The target is a DUF2493 domain-containing protein from Snodgrassella.

Target sequence: MNVIVCGGRDVSDDSFRRIVANALLFIHLGTPIDTLIDSGTSHGAVYLAREWAKVHNIQTQSFKALFNRYKGYCGHIRNKKMIDYALHHNAPKCGQNQVTLVVFKDKYSRGTKDIIKQAKQANIFVWIVDLENEAS

Starting nanobody, numbered sequentially along the chain: EVQLVESGGGQVETGGSLRLSCQASGSLSSFYAVAWFRQRPGKEREFVATIFILTDDTTYGSSVKGRFTISRDNAKSTVYLQMNSLKPEDTAVYYCYAFGKYTLSWGQGTQVTVSS

Every structure and every effect on binding described here comes from computation, not from experiment.

## Step 1: Ser30, Asp56 and Lys101

With glycine in place of both Ser30 and Asp56, and arginine in place of Lys101, the binder is predicted to form the complex more readily. In CDR3, Arg101 keeps the lysine's contact with target Ile19 and its hydrogen bond to the backbone of target Leu131. In CDR1, Gly30 trades packing against target Ser136 for a graze of Ala135, while position 56 in CDR2 has no stable contact either way. These contacts don't explain the gain or single out one substitution. All three enter the parent sequence.

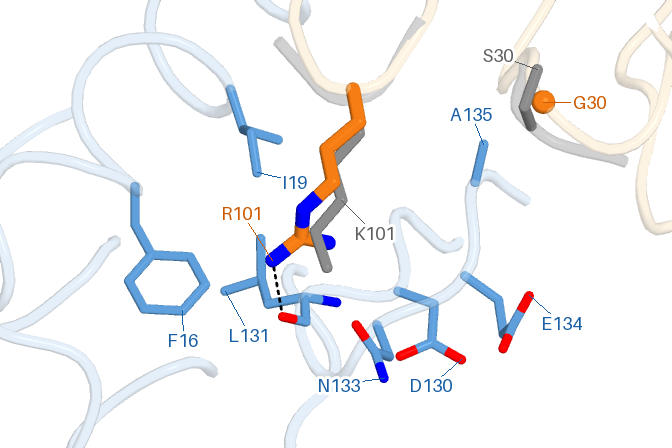
Arginine in place of Lys101 and glycine in place of Ser30, old side chains gray and new orange, with target Ile19, Leu131 and Ala135 in blue. In every panel, a dashed line is a polar contact in that particular model; the text follows the consensus of the predictions, so the two can differ.

## Step 2: Tyr97

The variant with arginine in place of Tyr97 should bind far less tightly than the parent sequence, according to the prediction. This CDR3 tyrosine lies against Phe26 and Leu29 on a target helix, and with arginine the binder cannot be placed reliably. A charged side chain is probably a poor partner for that hydrophobic patch.

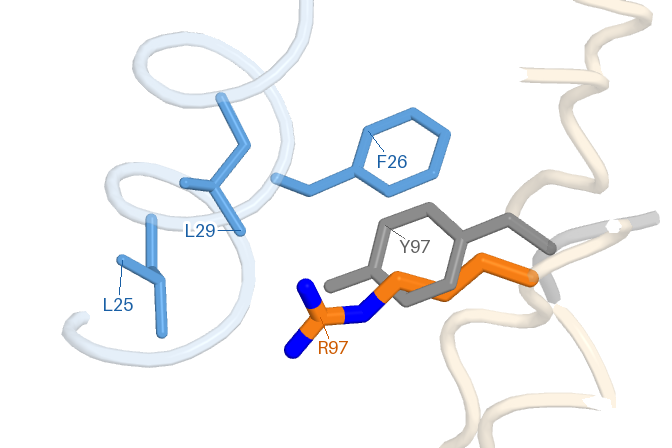
Arginine in place of Tyr97, with target Leu25, Phe26 and Leu29.

## Step 3: Leu104

Glycine in place of Leu104 gives a binder computed to associate much less readily. The leucine, also in CDR3, rests on target Asn22 and Leu25, and without it no convincing complex emerges. Glycine removes that packing surface and may loosen the loop as well.

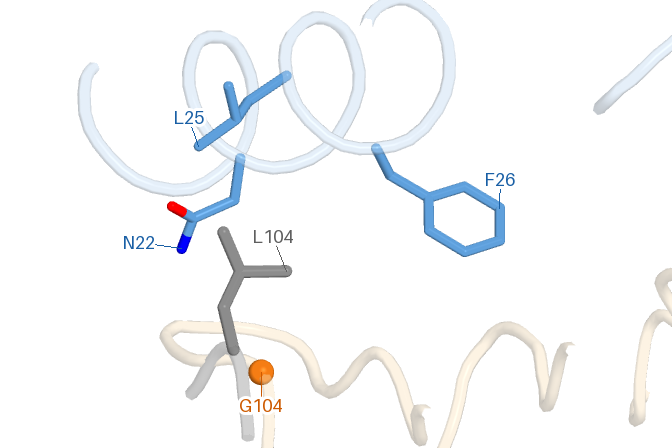
Glycine in place of Leu104, with target Asn22, Leu25 and Phe26.

## Step 4: Tyr32, Thr50 and Tyr97

Here lysine goes in place of Tyr32, serine in place of Thr50 and glutamine in place of Tyr97, and the modelled interface weakens greatly. In the parent sequence, Tyr32 contacts target Ile19, Val129 and Asp130, hydrogen bonding to the Asp130 backbone. Binder Thr50 meets target Phe26, and Tyr97 meets both Phe26 and Leu29. The variant has no dependable binding mode. Lost nonpolar packing is a plausible cause, though we cannot apportion the blame.

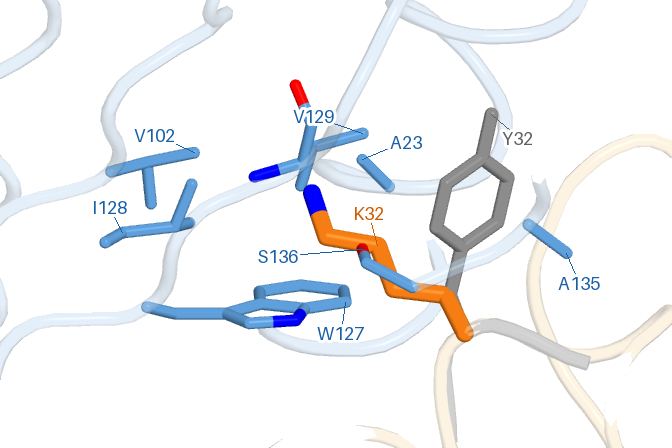
Lysine in place of Tyr32, laid onto the earlier design's pose, with target Trp127, Ile128 and Val129.

## Step 5: Leu54

Consider lysine in place of Leu54: predicted affinity rises relative to the parent sequence. The CDR2 leucine has no lasting contact with the target, whereas the lysine reaches Ser136, the last residue of the target chain. A long, charged side chain may suit this polar edge better than a hydrophobic one. Lys54 is carried forward.

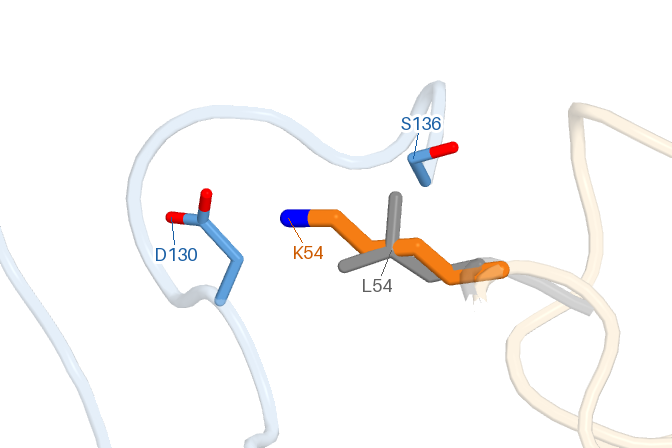
Lysine in place of Leu54, with target Asp130 and Ser136.

## Step 6: Gly30

Serine in place of Gly30 is expected to leave affinity about where it is. The restored serine only brushes target Ala135, and the glycine now has no consistent partner. The choice between them seems to matter little, and the parent sequence keeps glycine.

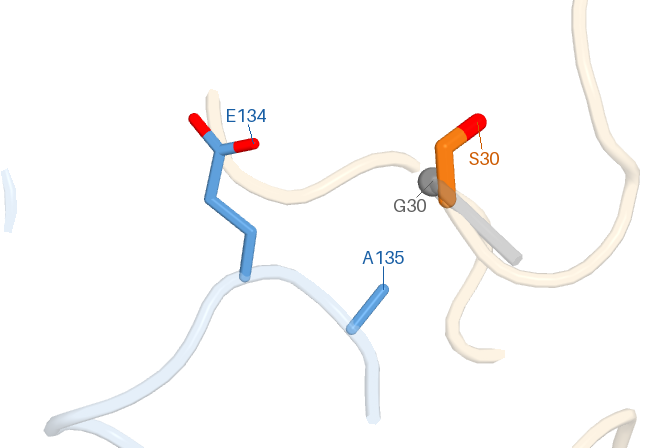
Serine in place of Gly30, with target Glu134 and Ala135.

## Step 7: Tyr32

With methionine in place of Tyr32, the complex is predicted to form less readily. Methionine keeps the contact with target Val129 but gives up Ile19 and the hydrogen bond to the Asp130 backbone. In CDR3, binder Arg101 also loses target Glu134, and binder Tyr102 loses target Ser15. Hydrophobicity alone appears insufficient here; tyrosine supplies both a broad ring and a hydroxyl.

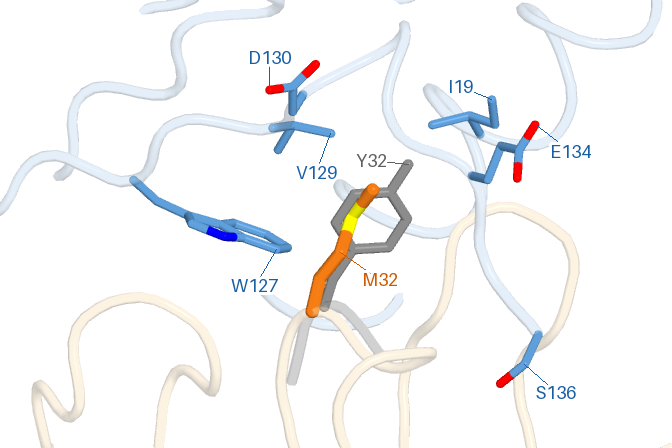
Methionine in place of Tyr32, with target Ile19, Val129 and Asp130.

## Step 8: Ser29, Gly30 and Tyr102

The variant with arginine in place of Ser29, aspartate in place of Gly30 and tryptophan in place of Tyr102 is expected to bind about as well as the parent sequence. Both new CDR1 residues merely skim target Ala135. Trp102 sits against target Ser15, as the tyrosine does, and adds a backbone hydrogen bond to target Arg18, while binder Arg101 loses target Glu134. Gain and loss may cancel, and none of the three substitutions is kept.

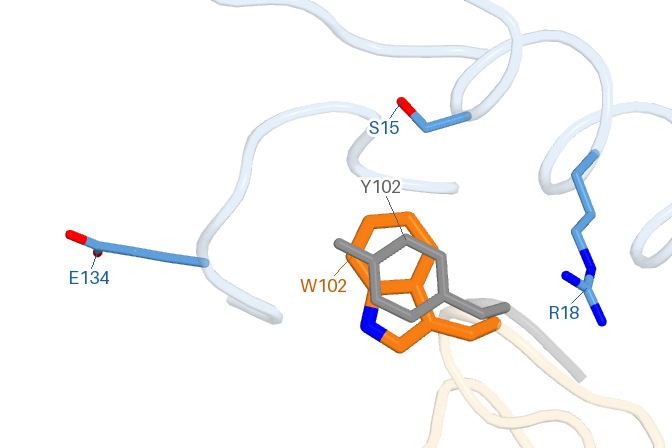
Tryptophan in place of Tyr102, with target Ser15, Arg18 and Glu134.

## Step 9: Tyr32, Phe52 and Asp57

A binder with glutamate in place of Tyr32, methionine in place of Phe52 and valine in place of Asp57 is computed to associate far less readily. All three original residues contact the target's strands: Tyr32 at Val129 and Asp130, Phe52 at Phe125 and Trp127, and Asp57 at Phe125. The variant's placement is uncertain. Removing two rings from this largely hydrophobic surface is probably costly, but the effects cannot be separated.

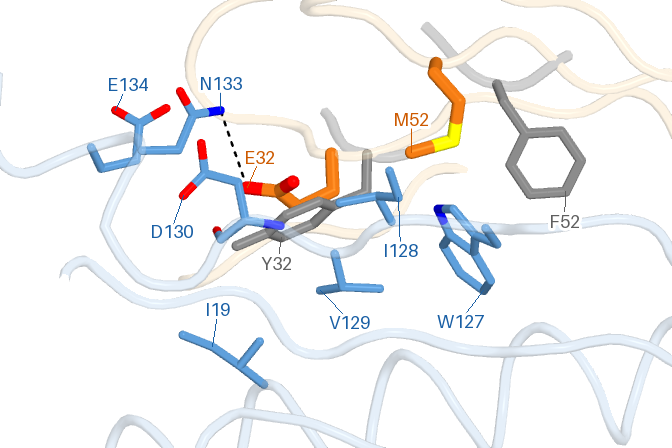
Glutamate in place of Tyr32 and methionine in place of Phe52, with target Ile19, Trp127, Val129 and Asp130.

## Step 10: Leu104

Tyrosine in place of Leu104 sharply weakens the modelled interface. In the current parent sequence, the leucine fits against target Asn22, Leu25 and Phe26. Tyrosine retains only Asn22, and binder Tyr97 loses target Leu29. The larger ring may keep CDR3 from settling along the helix.

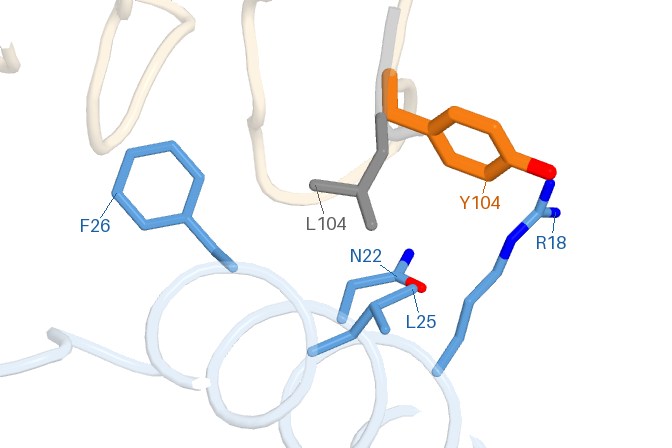
Tyrosine in place of Leu104, with target Arg18, Asn22, Leu25 and Phe26.

## Step 11: Phe99, Arg101 and Tyr102

Take tyrosine in place of Phe99, asparagine in place of Arg101 and arginine in place of Tyr102: predicted affinity falls steeply. Binder Phe99 normally sits among target Asn22, Ala23, Phe26 and Trp127, where an added hydroxyl could be hard to accommodate. The other substitutions put contacts with target Ser15, Ile19, Leu131 and Glu134 at risk. Without a trustworthy structure for the variant, the cause remains open.

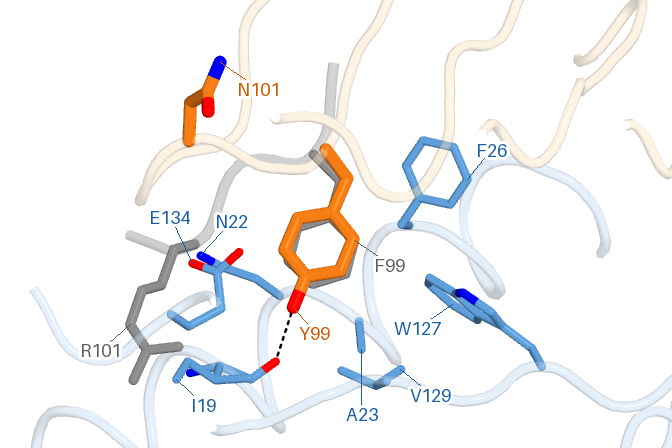
Tyrosine in place of Phe99 and asparagine in place of Arg101, with target Ile19, Phe26, Trp127 and Glu134.

## Step 12: Leu104

Glutamine in place of Leu104 is expected to lower affinity greatly. It just grazes target Asn22 and leaves Leu25 and Phe26 altogether. Binder Tyr97 also loses target Leu29, and binder Phe99 loses target Phe26. A new salt bridge from binder Lys54 to target Asp130 does not compensate, which suggests that packing along the helix matters more.

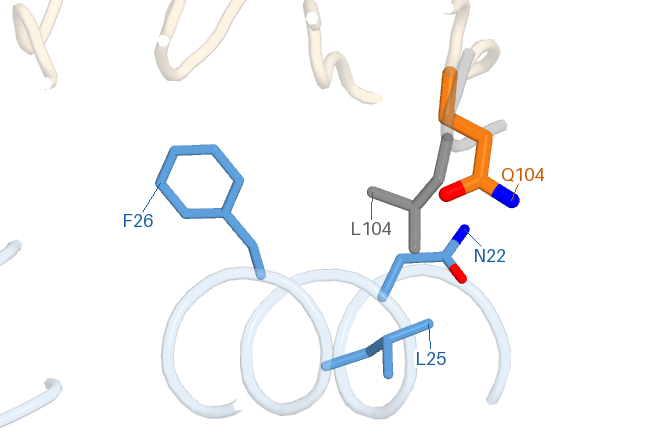
Glutamine in place of Leu104, with target Asn22, Leu25 and Phe26.

## Step 13: Phe99, Arg101 and Tyr102

With glutamate in place of Phe99, tyrosine in place of Arg101 and threonine in place of Tyr102, the complex is predicted to form much less readily. The binder docks differently. Its Glu99 lies against target Leu66 and forms a salt bridge with Lys81, its Tyr101 meets target Phe63 and Lys81, and its Thr102 brushes target Leu66. A carboxylate would plausibly be unwelcome in the hydrophobic site of Phe99, though any of the three substitutions could contribute to the move.

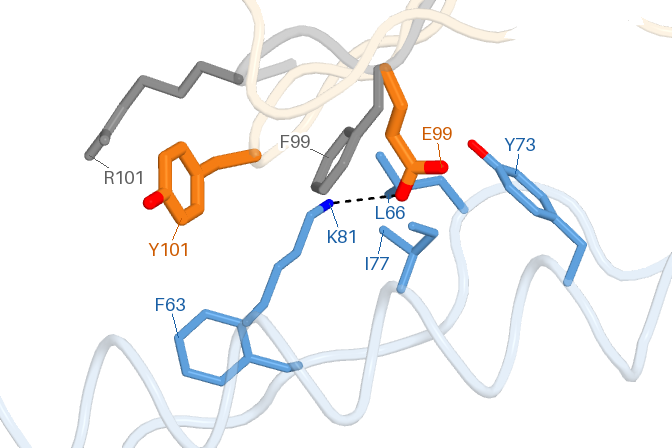
Tyrosine in place of Arg101 and glutamate in place of Phe99, the old binder laid onto the new pose, with target Phe63, Leu66 and Lys81.

## Step 14: Leu104

The variant with phenylalanine in place of Leu104 is predicted to bind far less tightly. Like tyrosine, it keeps target Asn22, loses Leu25 and Phe26, and costs binder Tyr97 its contact with target Leu29. The tyrosine hydroxyl is therefore unlikely to be the problem in step 10. This site seems to select for leucine's shape as well as its hydrophobicity.

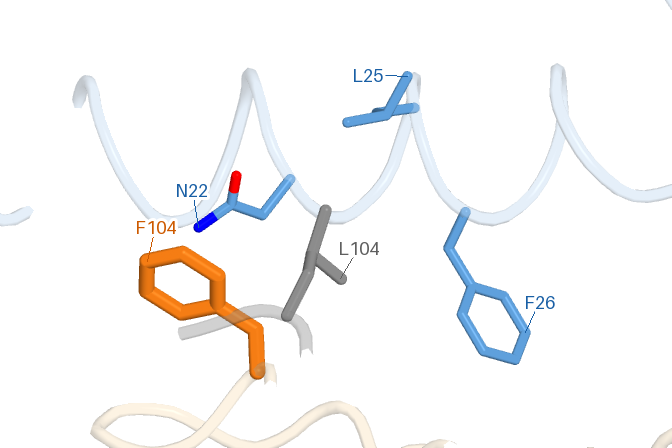
Phenylalanine in place of Leu104, with target Asn22, Leu25 and Phe26.

## Step 15: Arg101

Lysine in place of Arg101 yields a binder computed to associate less readily. Lysine preserves the contact with target Ile19 and the hydrogen bond to the Leu131 backbone, but misses Glu134. Binder Tyr32 gains some packing against target Asp130, to no net benefit. Since both residues are positive, arginine's reach and flat guanidinium group probably make the difference, and the reversal suggests that arginine contributes to the gain in step 1.

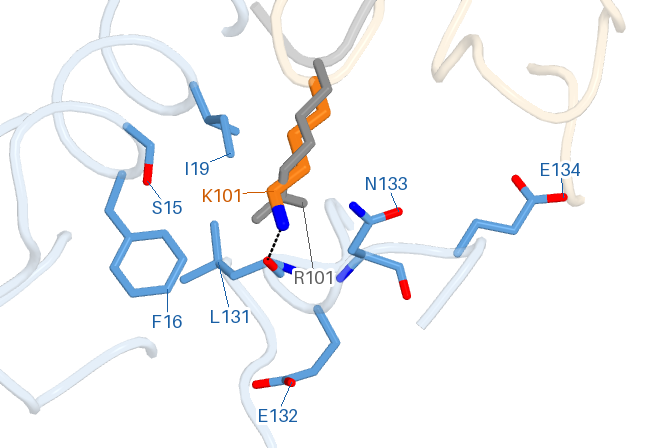
Lysine in place of Arg101, with target Ile19, Leu131 and Glu134.

## Step 16: Arg101

Isoleucine in place of Arg101 weakens the modelled interface. It scarcely reaches target Ile19, and both the Glu134 contact and the hydrogen bond to Leu131 disappear. A short, branched hydrocarbon seems unable to stand in for the long, polar arginine, which stays in the parent sequence.

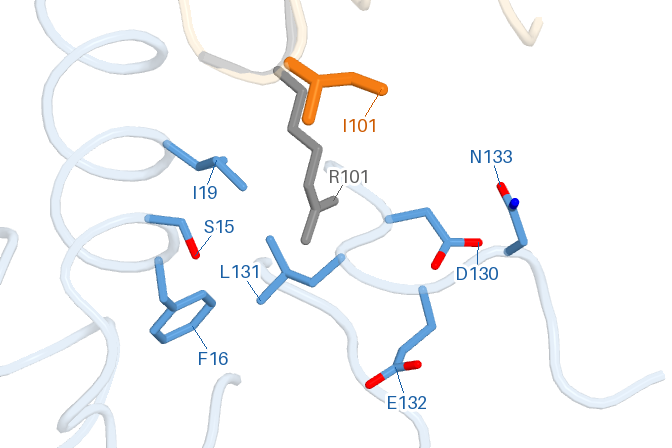
Isoleucine in place of Arg101, with target Ile19, Asp130 and Leu131.

## Step 17: Gly100

Consider valine in place of Gly100: the predicted affinity is higher than that of the parent sequence. Neither residue makes a stable contact with the target, but the neighbours' contacts shift. Binder Phe99 and Tyr102 both gain target Ile19, and Tyr102 adds a backbone hydrogen bond to target Asn22. Binder Arg101 meanwhile gives up target Ile19 and its hydrogen bond to Leu131. Valine restricts the backbone much more than glycine does, so it may favor a loop shape that brings the aromatic residues against the helix. Val100 is carried forward.

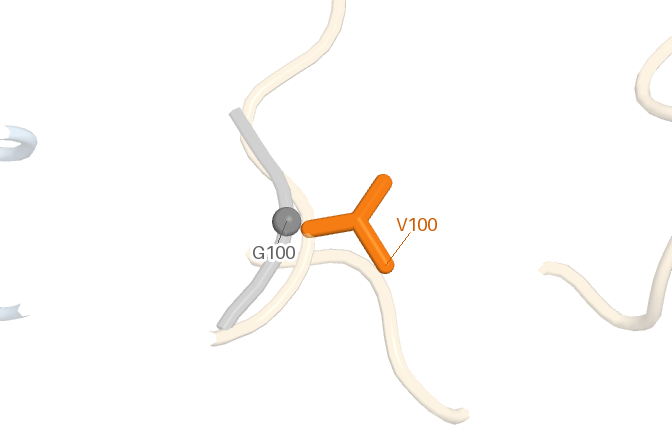
Valine in place of Gly100, with no target residue near enough to be drawn.

## Step 18: Leu104

Glutamine in place of Leu104, now alongside Val100, is expected to lower affinity, though less severely than in step 12. This time glutamine lies against target Asn22 and Leu25 and hydrogen bonds to Asn22. It still loses target Phe26, and the binder's framework Trp106 loses target Leu29. The hydrogen bond apparently does not repay the lost hydrophobic packing, and leucine stays.

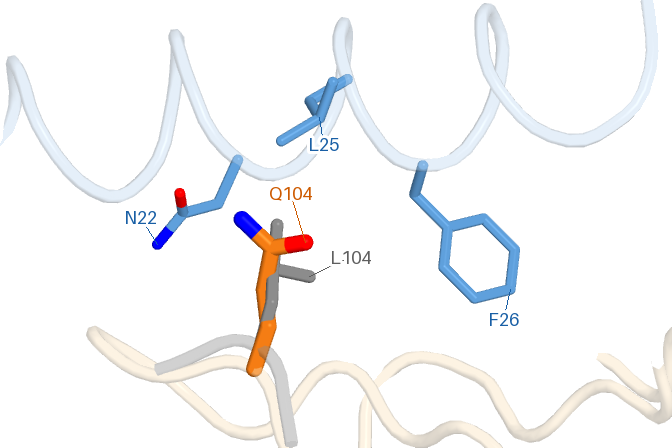
Glutamine in place of Leu104, beside target Asn22, Leu25 and Phe26.

## The resulting design

The best design is that of step 17, predicted to bind far better than the starting nanobody and with a confidently modelled interface. It carries Gly30, Lys54, Gly56, Val100 and Arg101.

Final sequence: EVQLVESGGGQVETGGSLRLSCQASGSLSGFYAVAWFRQRPGKEREFVATIFIKTGDTTYGSSVKGRFTISRDNAKSTVYLQMNSLKPEDTAVYYCYAFVRYTLSWGQGTQVTVSS

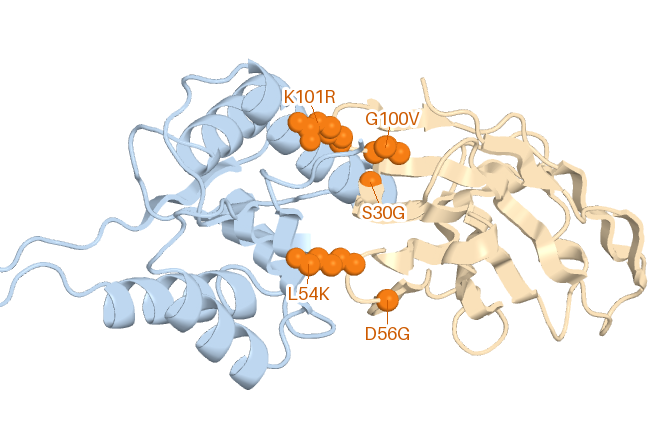
The whole final complex, target pale blue and binder pale orange, with side chains that differ from the start as orange spheres.

The predictions favor a binder that covers the target's helical face at Ile19, Asn22, Leu25, Phe26 and Leu29, together with the strand residues Phe125, Trp127 and Val129. The clearest preference is for leucine at binder position 104, where glycine, glutamine, phenylalanine and tyrosine all fall short. Tyrosine is favored over arginine at 97, against the helix, and over methionine at 32, where it combines packing with a hydrogen bond. Binder Phe99 and Phe52 also look important as aromatic contacts, although they change only in combination with other residues. The binder's Ala33, Ala35 and Thr50 surround target Phe26, and its framework Phe37, Phe47 and Trp106 cover the patch at target Leu29 and Gly30.

Around that core, the predictions favor lysine at binder position 54, which ends up in a salt bridge with target Asp130 despite the like charge of target Lys105 nearby. They favor valine at 100, probably for loop shape, with the aromatic Tyr102 lying along target Ser15, Arg18 and Ile19. Arginine is preferred to lysine or isoleucine at 101, though those comparisons precede Val100 and the loss of arginine's contacts. Positions 29 and 30 appear tolerant. What the predictions discourage is putting charge on the hydrophobic patch, stripping out its aromatic partners, or exchanging leucine's close fit for extra bulk or a polar contact.